The binder covers a largely helical patch of gluconokinase, where leucine, methionine and alanine side chains form a nonpolar surface bordered by charged residues, loops and a short stretch of strand. The binder is a helical miniprotein of 94 residues.

Target sequence: MVCSGRRVLHSRRVTPVGPGPGRARAAGPCEPGRVSLGPLGNDDATPPATPQPPEPPPRPPDAPPAVVLIGVSGSGKTTVGALLARRLGWIFADGDRFHSPENIAKMTALKPLSDADRSPWLAQIGTWIDDEGVAGQACVVACSALKRVYRDVLRDGRPQVRLVYLVVPSERLRTRMLAREGHMFAADMLASQLAILERPIPDEGVYQVKSMPTAAQTVDAVLRVAHLEQFLAPGAEQPADSGF

Starting binder sequence: SEKFRKKVRKILKKMRKLVDAGESDEKPYMKYVRKLTKLVKKYKDDDDMLEAMVQVLAEFFKALAGSPQAGTPAAQLVPVLILMVLILIAKALQ

Predicted complex (target, then binder):
């Protein structure tokens, strides 16, 4: 989990001491994947139908599942991720905690992060997923991972990883971003993310989920679209707000 | 293109003059916010132009944050107004 900077980043206020995460989260260096851009052609907003889990290694069983929730700041990925993990009985991590002190300093100074700056960050997230898998723990990570090559790094060598992209409607994004303190940092963070955003397409094998009015509704959609319902514990029913 | 970036910078330069004058009411800024919004709508299917616009907006924030005016109410208002433009860009890019 077990990175916010001293004053700011899109994550400075992101962890208002939130419940974060449960269990021991490890960070460690990992080689970034490589360069491969998926085809463009996202021609509908509906989530992909029924992607298959990655194929297991020839010999050992797959590691426990790992879900990476992707989206711009304001998409709700941290709130949805924490709630999703709670419903599944899995550990949660906000990926921003894995930023180096150098990255935190750049974001605090309103300087954009390069791909080279992000490489160690993505590697640490990947190592944490690996360590949780070795410990037998399924996990959820909230990570913007806005470029295809970043998503490739998180998947490389990790067939247990399912990527879920949260598409946030503009009115909901507006409400969330305008409610934040420090609008200069919010604006800079959103601009930095939009400068690098490569929306996923169905051929990439990323599940896409439209953010719903509540986190609970969004979690319900994630469970269905990413085929996670089989992992719900018996009696892990939701509070009344999951409705009838 | 460089010509498009210059156009965006020209609009932001006019907003900066309002900040430097201490203008804390949003109404004088809204003319320029609407101009930026029209550019987003015009280029909504052109990711390269929208990315160029985002880069110019980021330059503007850095300049504003480093200016003598950074702590003023006027300087605090402008990020809010530009967030509205960025949210439209996000709609086009998502």
């Amino acid at each position: 989990m077990v990175c916010s900077g001293r004053r700011v980043l899109h994550s400075r206020r992101v962890t208002p001491v939130g419940p974060g995460p449960g269990r021991a989260r490890a960070a460690g260096p990992c080689e970034p994947g490589r360069v491969s851009l998926g085809p463009l052609g996202n021609d509908d907003a509906t989530p992909p139908a029924t992607p298959q889990p990655p194929e297991p290694p020839p010999r050992p069983p797959d590691a426990p599942p790992a879900v990476v929730l992707i989206g711009v700041s304001g998409s709700g990925k941290t709130t949805v991720g924490a709630l999703l993990a709670r419903r599944l009985g899995w550990i949660f991590a906000d990926g921003d905690r894995f930023h180096s002190p150098e990255n935190i300093a750049k974001m605090t100074a309103l300087k954009p992060l390069s791909d080279a700056d992000r490489s160690p960050w993505l590697a640490q997230i990947g190592t944490w997923i690996d360590d949780e898998g070795v410990a037998g723990q399924a996990c959820v990570v909230a990570c913007s991972a806005l470029k295809r090559v970043y998503r490739d790094v998180l998947r490389d060598g990790r067939p247990q990883v399912r990527l879920v992209y949260l598409v946030v409607p503009s009115e909901r994004l507006r409400t969330r971003m305008l409610a934040r303190e420090g609008h200069m940092f919010a604006a800079d963070m959103l601009a930095s993310q939009l400068a690098i955003l490569e929306r996923p397409i169905p051929d990439e094998g990323v599940y896409q989920v439209k953010s719903m009015p509540t986190a609970a509704q969004t979690v319900d959609a994630v469970l269905r679209v990413a085929h996670l319902e089989q992992f719900l514990a018996p009696g892990a029913e939701q509070p009344a707000d999951s409705g009838f | 293109s460089e010509k498009f970036r210059k156009k965006v910078r020209k609009i932001l330069k006019k907003m900066r003059k309002l900040v430097d004058a201490g203008e804390s009411d949003e109404k004088p800024y809204m003319k320029y916010v609407r101009k930026l919004t029209k550019l987003v709508k015009k280029y909504k299917d052109d990711d390269d132009m929208l990315e160029a616009m985002v880069q110019v907006l980021a330059e503007f924030f850095k300049a504003l944050a480093g200016s003598p005016q950074a702590g003023t109410p006027a300087a605090q208002l402008v990020p809010v107004l530009i967030l509205m433009v960025l949210i439209l860009i996000a709609k086009a890019l998502q």

At the start, V54, F61 and L64 on binder helix 3 rest against the target between M184 and A195. Helix 4 supplies a row of nonpolar side chains, including L83, L86 and I87, and the binder's tail reaches the target's V167, V168 and R199.

Each round mutates the parent sequence, meaning the best binder so far, and is compared with it. All structures and outcomes here come from computational prediction, and none from an assay.

## Round 1: I87→L

What does I87→L do on binder helix 4?

It ranks far worse than the parent sequence. I87 sits against the target's S170, L173 and R174, while the leucine variant cannot be placed reliably on the target. The two side chains match in size and differ in branching, so shape probably matters here.

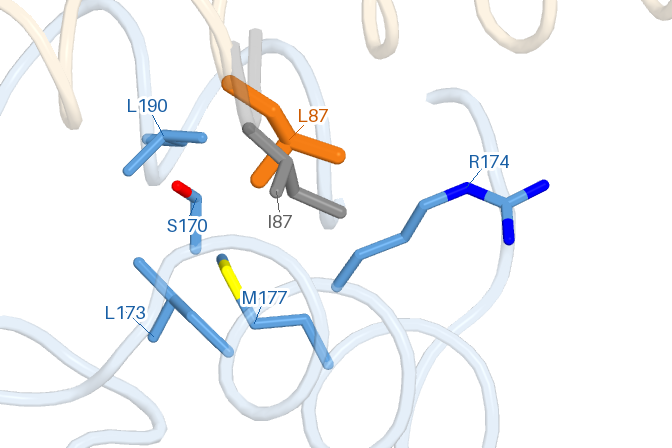
I87→L beside target S170, L173 and R174, with the old side chain in gray, the new one in orange and target residues in blue. Each close-up shows one of several predicted models, with close polar atoms joined by dashes; the text goes by what most predictions agree on, which may be fewer bonds.

## Round 2: M84→Y/I87→Q

How does helix 4 take M84→Y/I87→Q?

The pair comes out far behind in the prediction, with no dependable binding arrangement. M84 only grazes the target's R174, whereas I87 is well seated. A polar glutamine may be a poor partner for target L173, but the bulky tyrosine could also contribute.

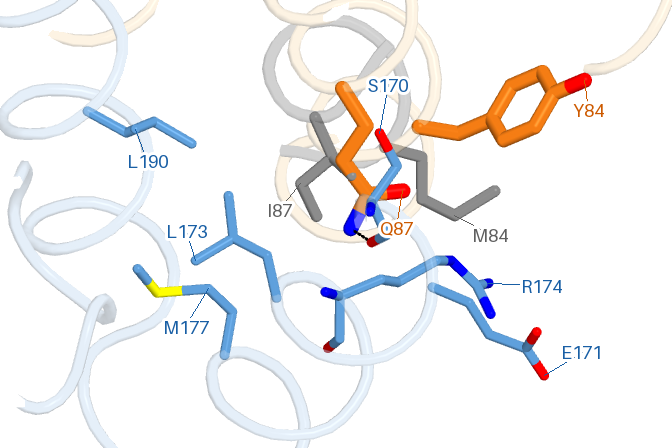
M84→Y/I87→Q with target S170, L173, R174 and M177.

## Round 3: L83→Y/I89→M

What follows from L83→Y/I89→M, both on helix 4?

This variant scores far below the parent sequence, and its position on the target is uncertain. L83 nestles among the target's M177, L178, H183, A186 and A187, and I89 touches target L194. Tyrosine may crowd the first site, though this round alone cannot separate the mutations.

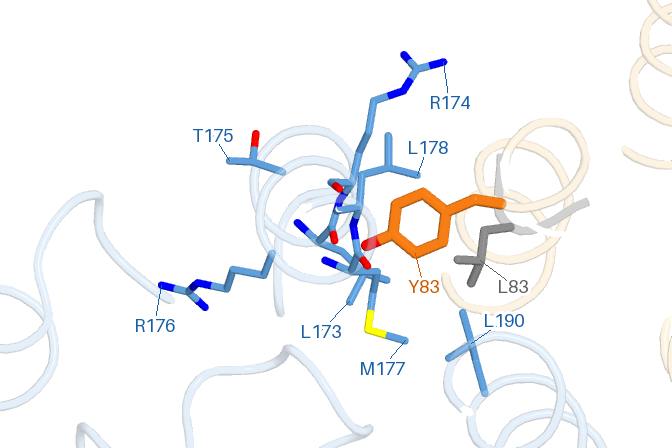
L83→Y near target M177, L178 and L190, with the variant laid onto the earlier design's pose.

## Round 4: E51→F/Q94→V

What if two polar residues turn nonpolar, with E51→F/Q94→V?

The change is expected to hurt greatly, and no trustworthy complex emerges. E51 on helix 3 hardly reaches the target's A195, but the terminal Q94 lies against target V167 and hydrogen bonds to the backbone of V168. Valine's side chain cannot form such a bond, which may be part of the cost.

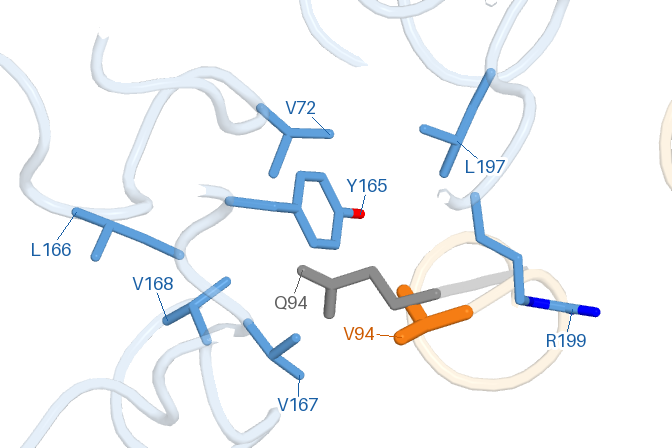
Q94→V near target V167, V168 and R199, with the variant superimposed on the earlier design's pose.

## Round 5: L83→Y

How does L83→Y fare alone?

It ranks far worse, again without a settled placement. The tyrosine is therefore enough to cause a large drop, even with binder I89 intact. The space between the target's M177, L178 and A187 seems to suit leucine better than a long, rigid ring tipped with a hydroxyl.

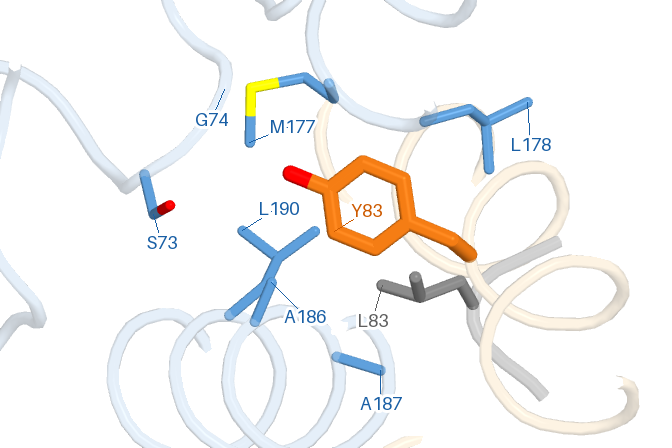
L83→Y with target M177, L178, A186 and A187.

## Round 6: K62→R

Does K62→R, which keeps the positive charge on helix 3, make a difference?

It comes out far ahead in the prediction and joins the parent sequence. Lysine only brushes the target loop of L110, K111 and P112. Arginine hydrogen bonds to the backbone of L110, leans on P112, forms a salt bridge with target D188 and hydrogen bonds to target S192. Its broad guanidinium group donates hydrogen bonds in several directions, which probably lets it engage the loop and the helix together.

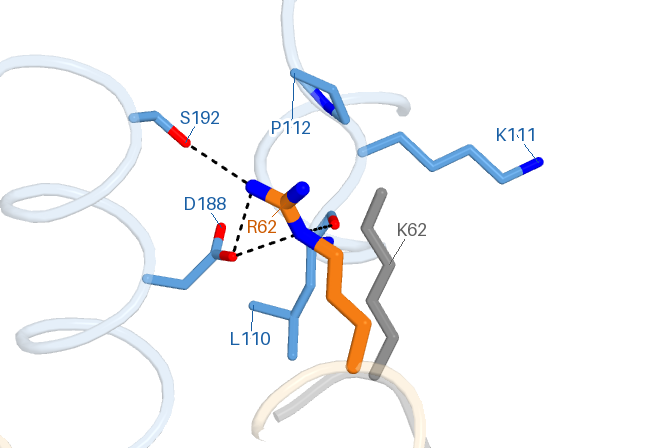
K62→R with target L110, P112, D188 and S192.

## Round 7: I87→M

With R62 in the binder, what is the effect of I87→M?

The variant scores far below the new parent sequence and has no reliable docked position. Methionine is nonpolar, but longer and more flexible than isoleucine. Together with the leucine result, this suggests that the target's S170, L173 and R174 favor isoleucine's compact shape, branched close to the backbone.

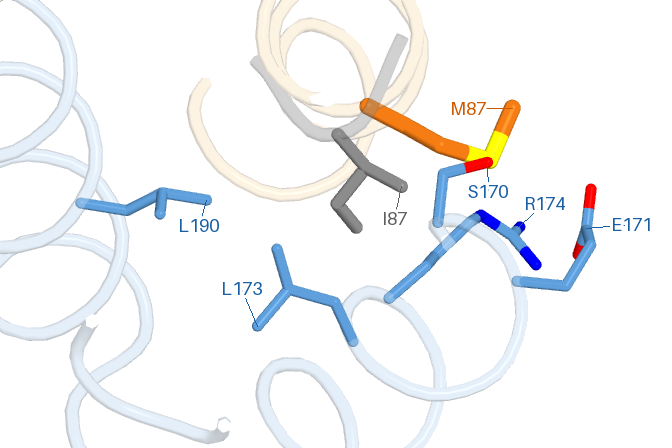
I87→M with target S170, L173 and R174.

## Round 8: E51→Y/A90→L

What comes of enlarging a side chain on each contacting helix, with E51→Y/A90→L?

The result is about level, so the parent sequence stays. Y51 gains a hydrogen bond to the backbone of target L197, and L90 reaches target V72 while keeping alanine's contact with L194. Binder K91 meets target S170, and Q94 hydrogen bonds to target Y165.

Meanwhile, binder R62 and A92 lose their hydrogen bonds to target L110 and R199, and L93 lifts off target L194. The gains and losses may simply cancel.

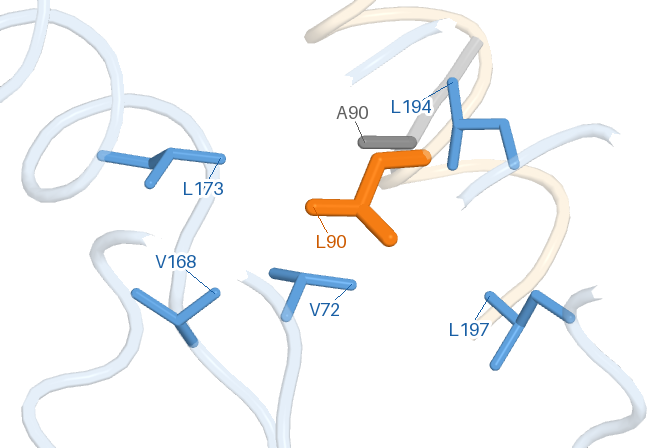
A90→L with target V72, L194 and L197.

## Round 9: L83→F/L93→Y

How do two aromatic replacements on helix 4, L83→F/L93→Y, compare with the leucines?

They rank far worse, leaving the complex poorly defined. In the parent sequence, L93 touches the target's L194 and makes a backbone hydrogen bond to R199, while L83 fills the site by target M177 and L178. Phenylalanine may fit that site as badly as tyrosine seems to, but the mutation at 93 could share the blame.

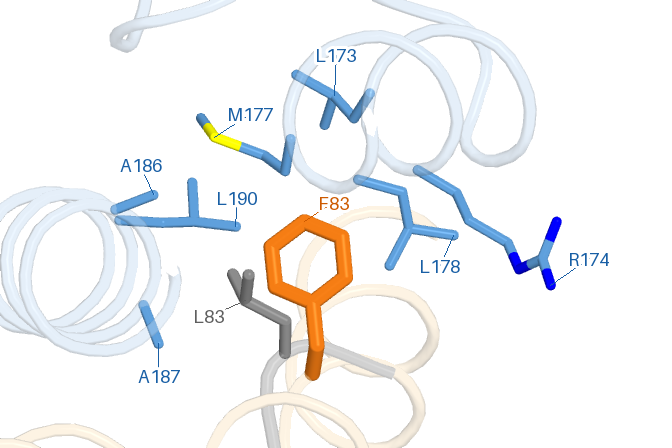
L83→F with target M177, L178, A186 and A187.

## Round 10: E51→L/L83→F

And when that phenylalanine has a partner on helix 3, as in E51→L/L83→F?

The design falls far behind in the prediction, with no convincing placement. E51 merely skims the target's L194, A195 and L197, so the closely surrounded position 83 is the likelier cause. Every variant with a ring there has dropped sharply, although phenylalanine has not been tested alone.

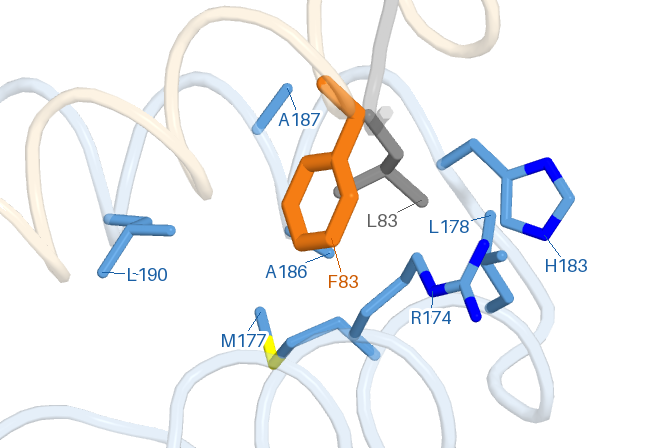
L83→F with target M177, L178, H183 and A187.

## Round 11: F61→V/M84→I

Where does F61→V/M84→I leave the design?

It scores above the parent sequence, and both mutations are carried forward. On helix 3, V61 keeps phenylalanine's contacts with the target's M184 and A187 and adds D188, against which binder R62 now also rests. On helix 4, I84 settles against target R174, which methionine scarcely reached. The smaller valine may leave room around the salt bridge while isoleucine firms up the edge, but neither can be credited separately.

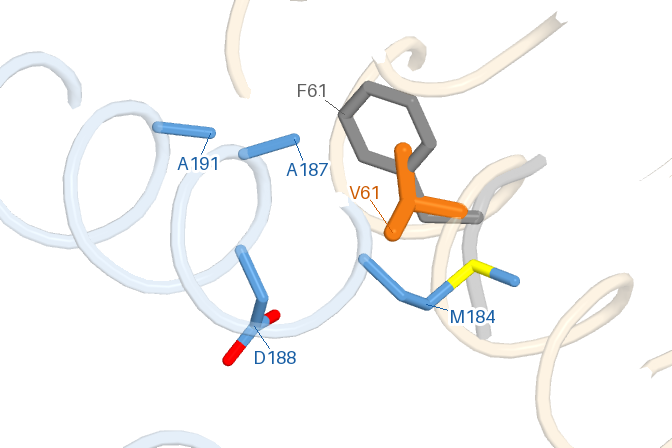
F61→V with target M184, A187 and D188.

## Round 12: A58→M/Q94→Y

What does extra bulk on helix 3 and at the tail, A58→M/Q94→Y, bring?

It is expected to hurt a great deal. M58 lies against the target's A191 and S192, where alanine only grazed A191, and binder K91 meets target S170. Y94 stays on target V167 but lacks glutamine's hydrogen bond to V168. Binder R62 also loses its bond to target L110, and I89 leaves target L194. The added packing apparently does not repay these losses.

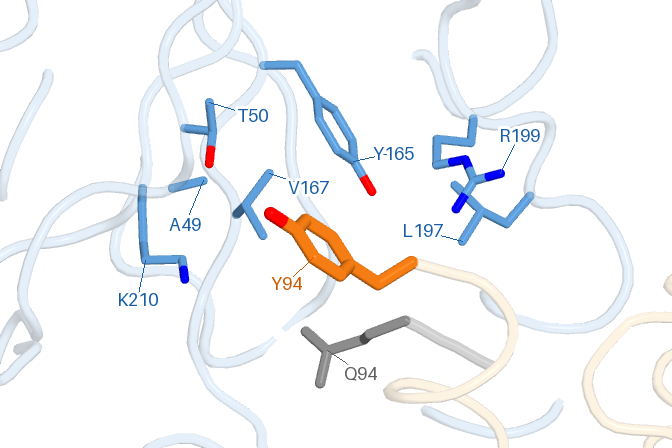
Q94→Y with target Y165, V167 and R199.

## Round 13: E51→I/L93→E

What happens when E51→I/L93→E removes a negative charge from helix 3 and adds one to helix 4?

The pair ranks far worse. I51 remains at the fringe, near target A195. E93 gives up leucine's contact with target L194 and its backbone hydrogen bond to R199, and only brushes target P39. The target's R199 also loses its salt bridge with binder D47 and its hydrogen bond with binder A92, and I89 comes off L194. A charge beside that nonpolar leucine plausibly dislodges this end of the binder, though the mutation is not isolated.

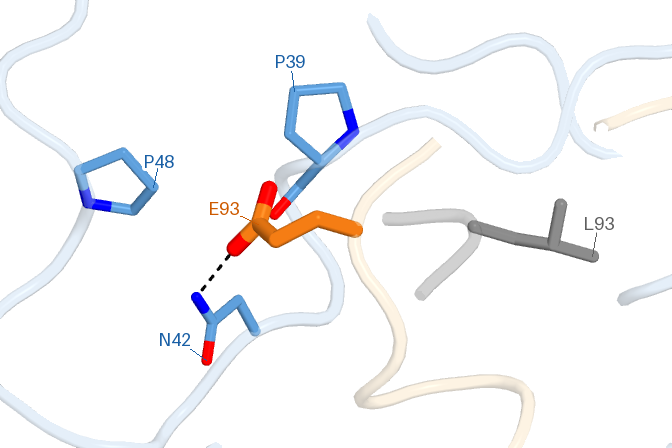
L93→E near target P39, N42 and P48, with the old binder laid onto the new pose.

## Round 14: E51→K/A92→Y

How does a charge reversal on helix 3 combine with a ring on helix 4, in E51→K/A92→Y?

The combination comes out ahead in the prediction and becomes the parent sequence. Where glutamate made only glancing contact, K51 rests on the target's A195 and hydrogen bonds to the backbone of L197, a natural role for lysine's amine. Y92 keeps alanine's backbone hydrogen bond to target R199. The new contacts point toward lysine, but Y51 also bonded to L197 in round 8 without a net gain, so that bond may not be the whole explanation.

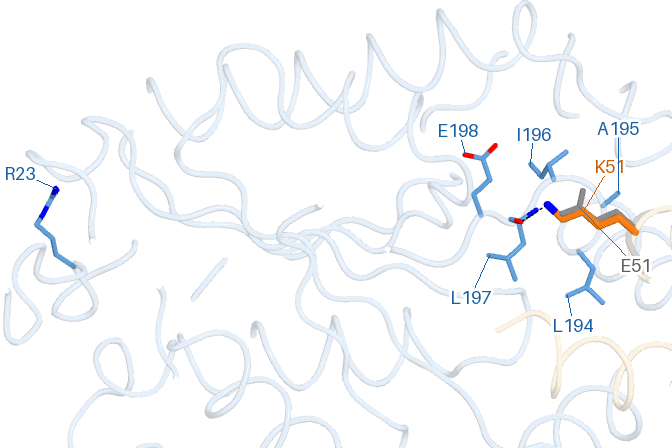
E51→K with target A195, L197 and E198.

## Round 15: P79→I

Does replacing a helix 4 proline, P79→I, change the ranking?

It roughly ties with the parent sequence and is not kept. Isoleucine touches the target's H183 and M184, just as proline does. Binder I87 gains target M177, while V61, R62 and L83 lose packing against target M184, D188 and H183, respectively. Either nonpolar residue appears able to cover this spot.

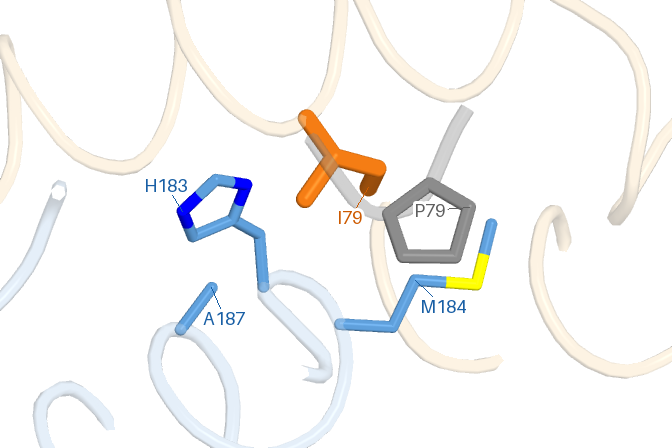
P79→I with target H183, M184 and A187.

## Round 16: L93→W/Q94→I

How does the binder's tail respond to L93→W/Q94→I?

The variant scores far below the parent sequence. W93 preserves leucine's contacts with the target's L194 and R199. I94, however, shifts to target V72, giving up V167 and the hydrogen bonds to V168 and R199. Despite some new packing elsewhere, binder Y92 also loses its bond to R199, and I87 parts from target L173. The loss of glutamine is the more visible suspect, though tryptophan's bulk may contribute.

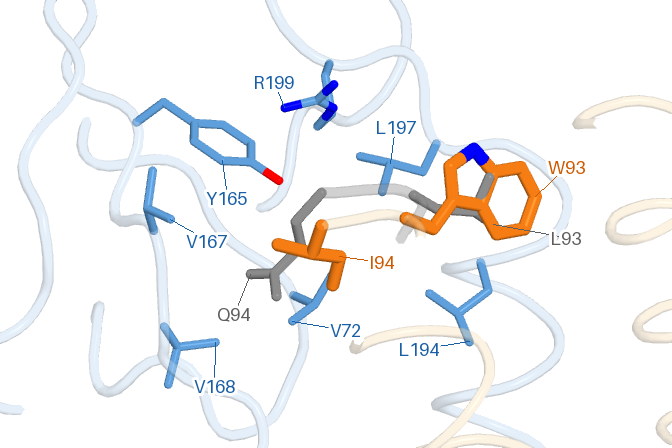
L93→W/Q94→I with target V72, V167, V168, L194 and R199.

## The best design

Which design ranks highest overall?

It is the one from round 14, which carries E51→K/F61→V/K62→R/M84→I/A92→Y and ranks far better than the start.

Its sequence: SEKFRKKVRKILKKMRKLVDAGESDEKPYMKYVRKLTKLVKKYKDDDDMLKAMVQVLAEFVRALAGSPQAGTPAAQLVPVLILIVLILIAKYLQ

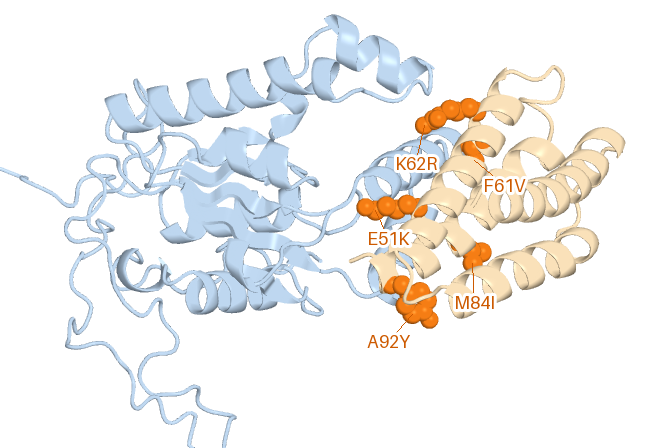
The whole final complex, with the target in pale blue, the binder in pale orange and the side chains that differ from the start as orange spheres.

What does this target want from a binder?

The predictions favor a closely fitted aliphatic core on helix 4: leucine at 83 against the target's M177, L178 and A187, and isoleucine at 87 against its S170, L173 and R174. Binder V54 and L86, never varied, extend that core over target A191 and L194.

Around the core, they favor well-placed polar groups. The clearest is arginine at 62, which links the target's L110 loop to D188 and S192. At the tail they appear to prefer a nonpolar residue at 93 beside target L194 and glutamine at 94 for the backbone of target V168, although that evidence comes from paired mutations. Binder V61 with I84, and K51 with Y92, are favored as pairs, and position 79 accepts proline or isoleucine.

The predictions argue against aromatic rings at 83 and against even conservative replacements at 87. Less conclusively, they also disfavor a negative charge at 93 and valine, isoleucine or tyrosine at 94.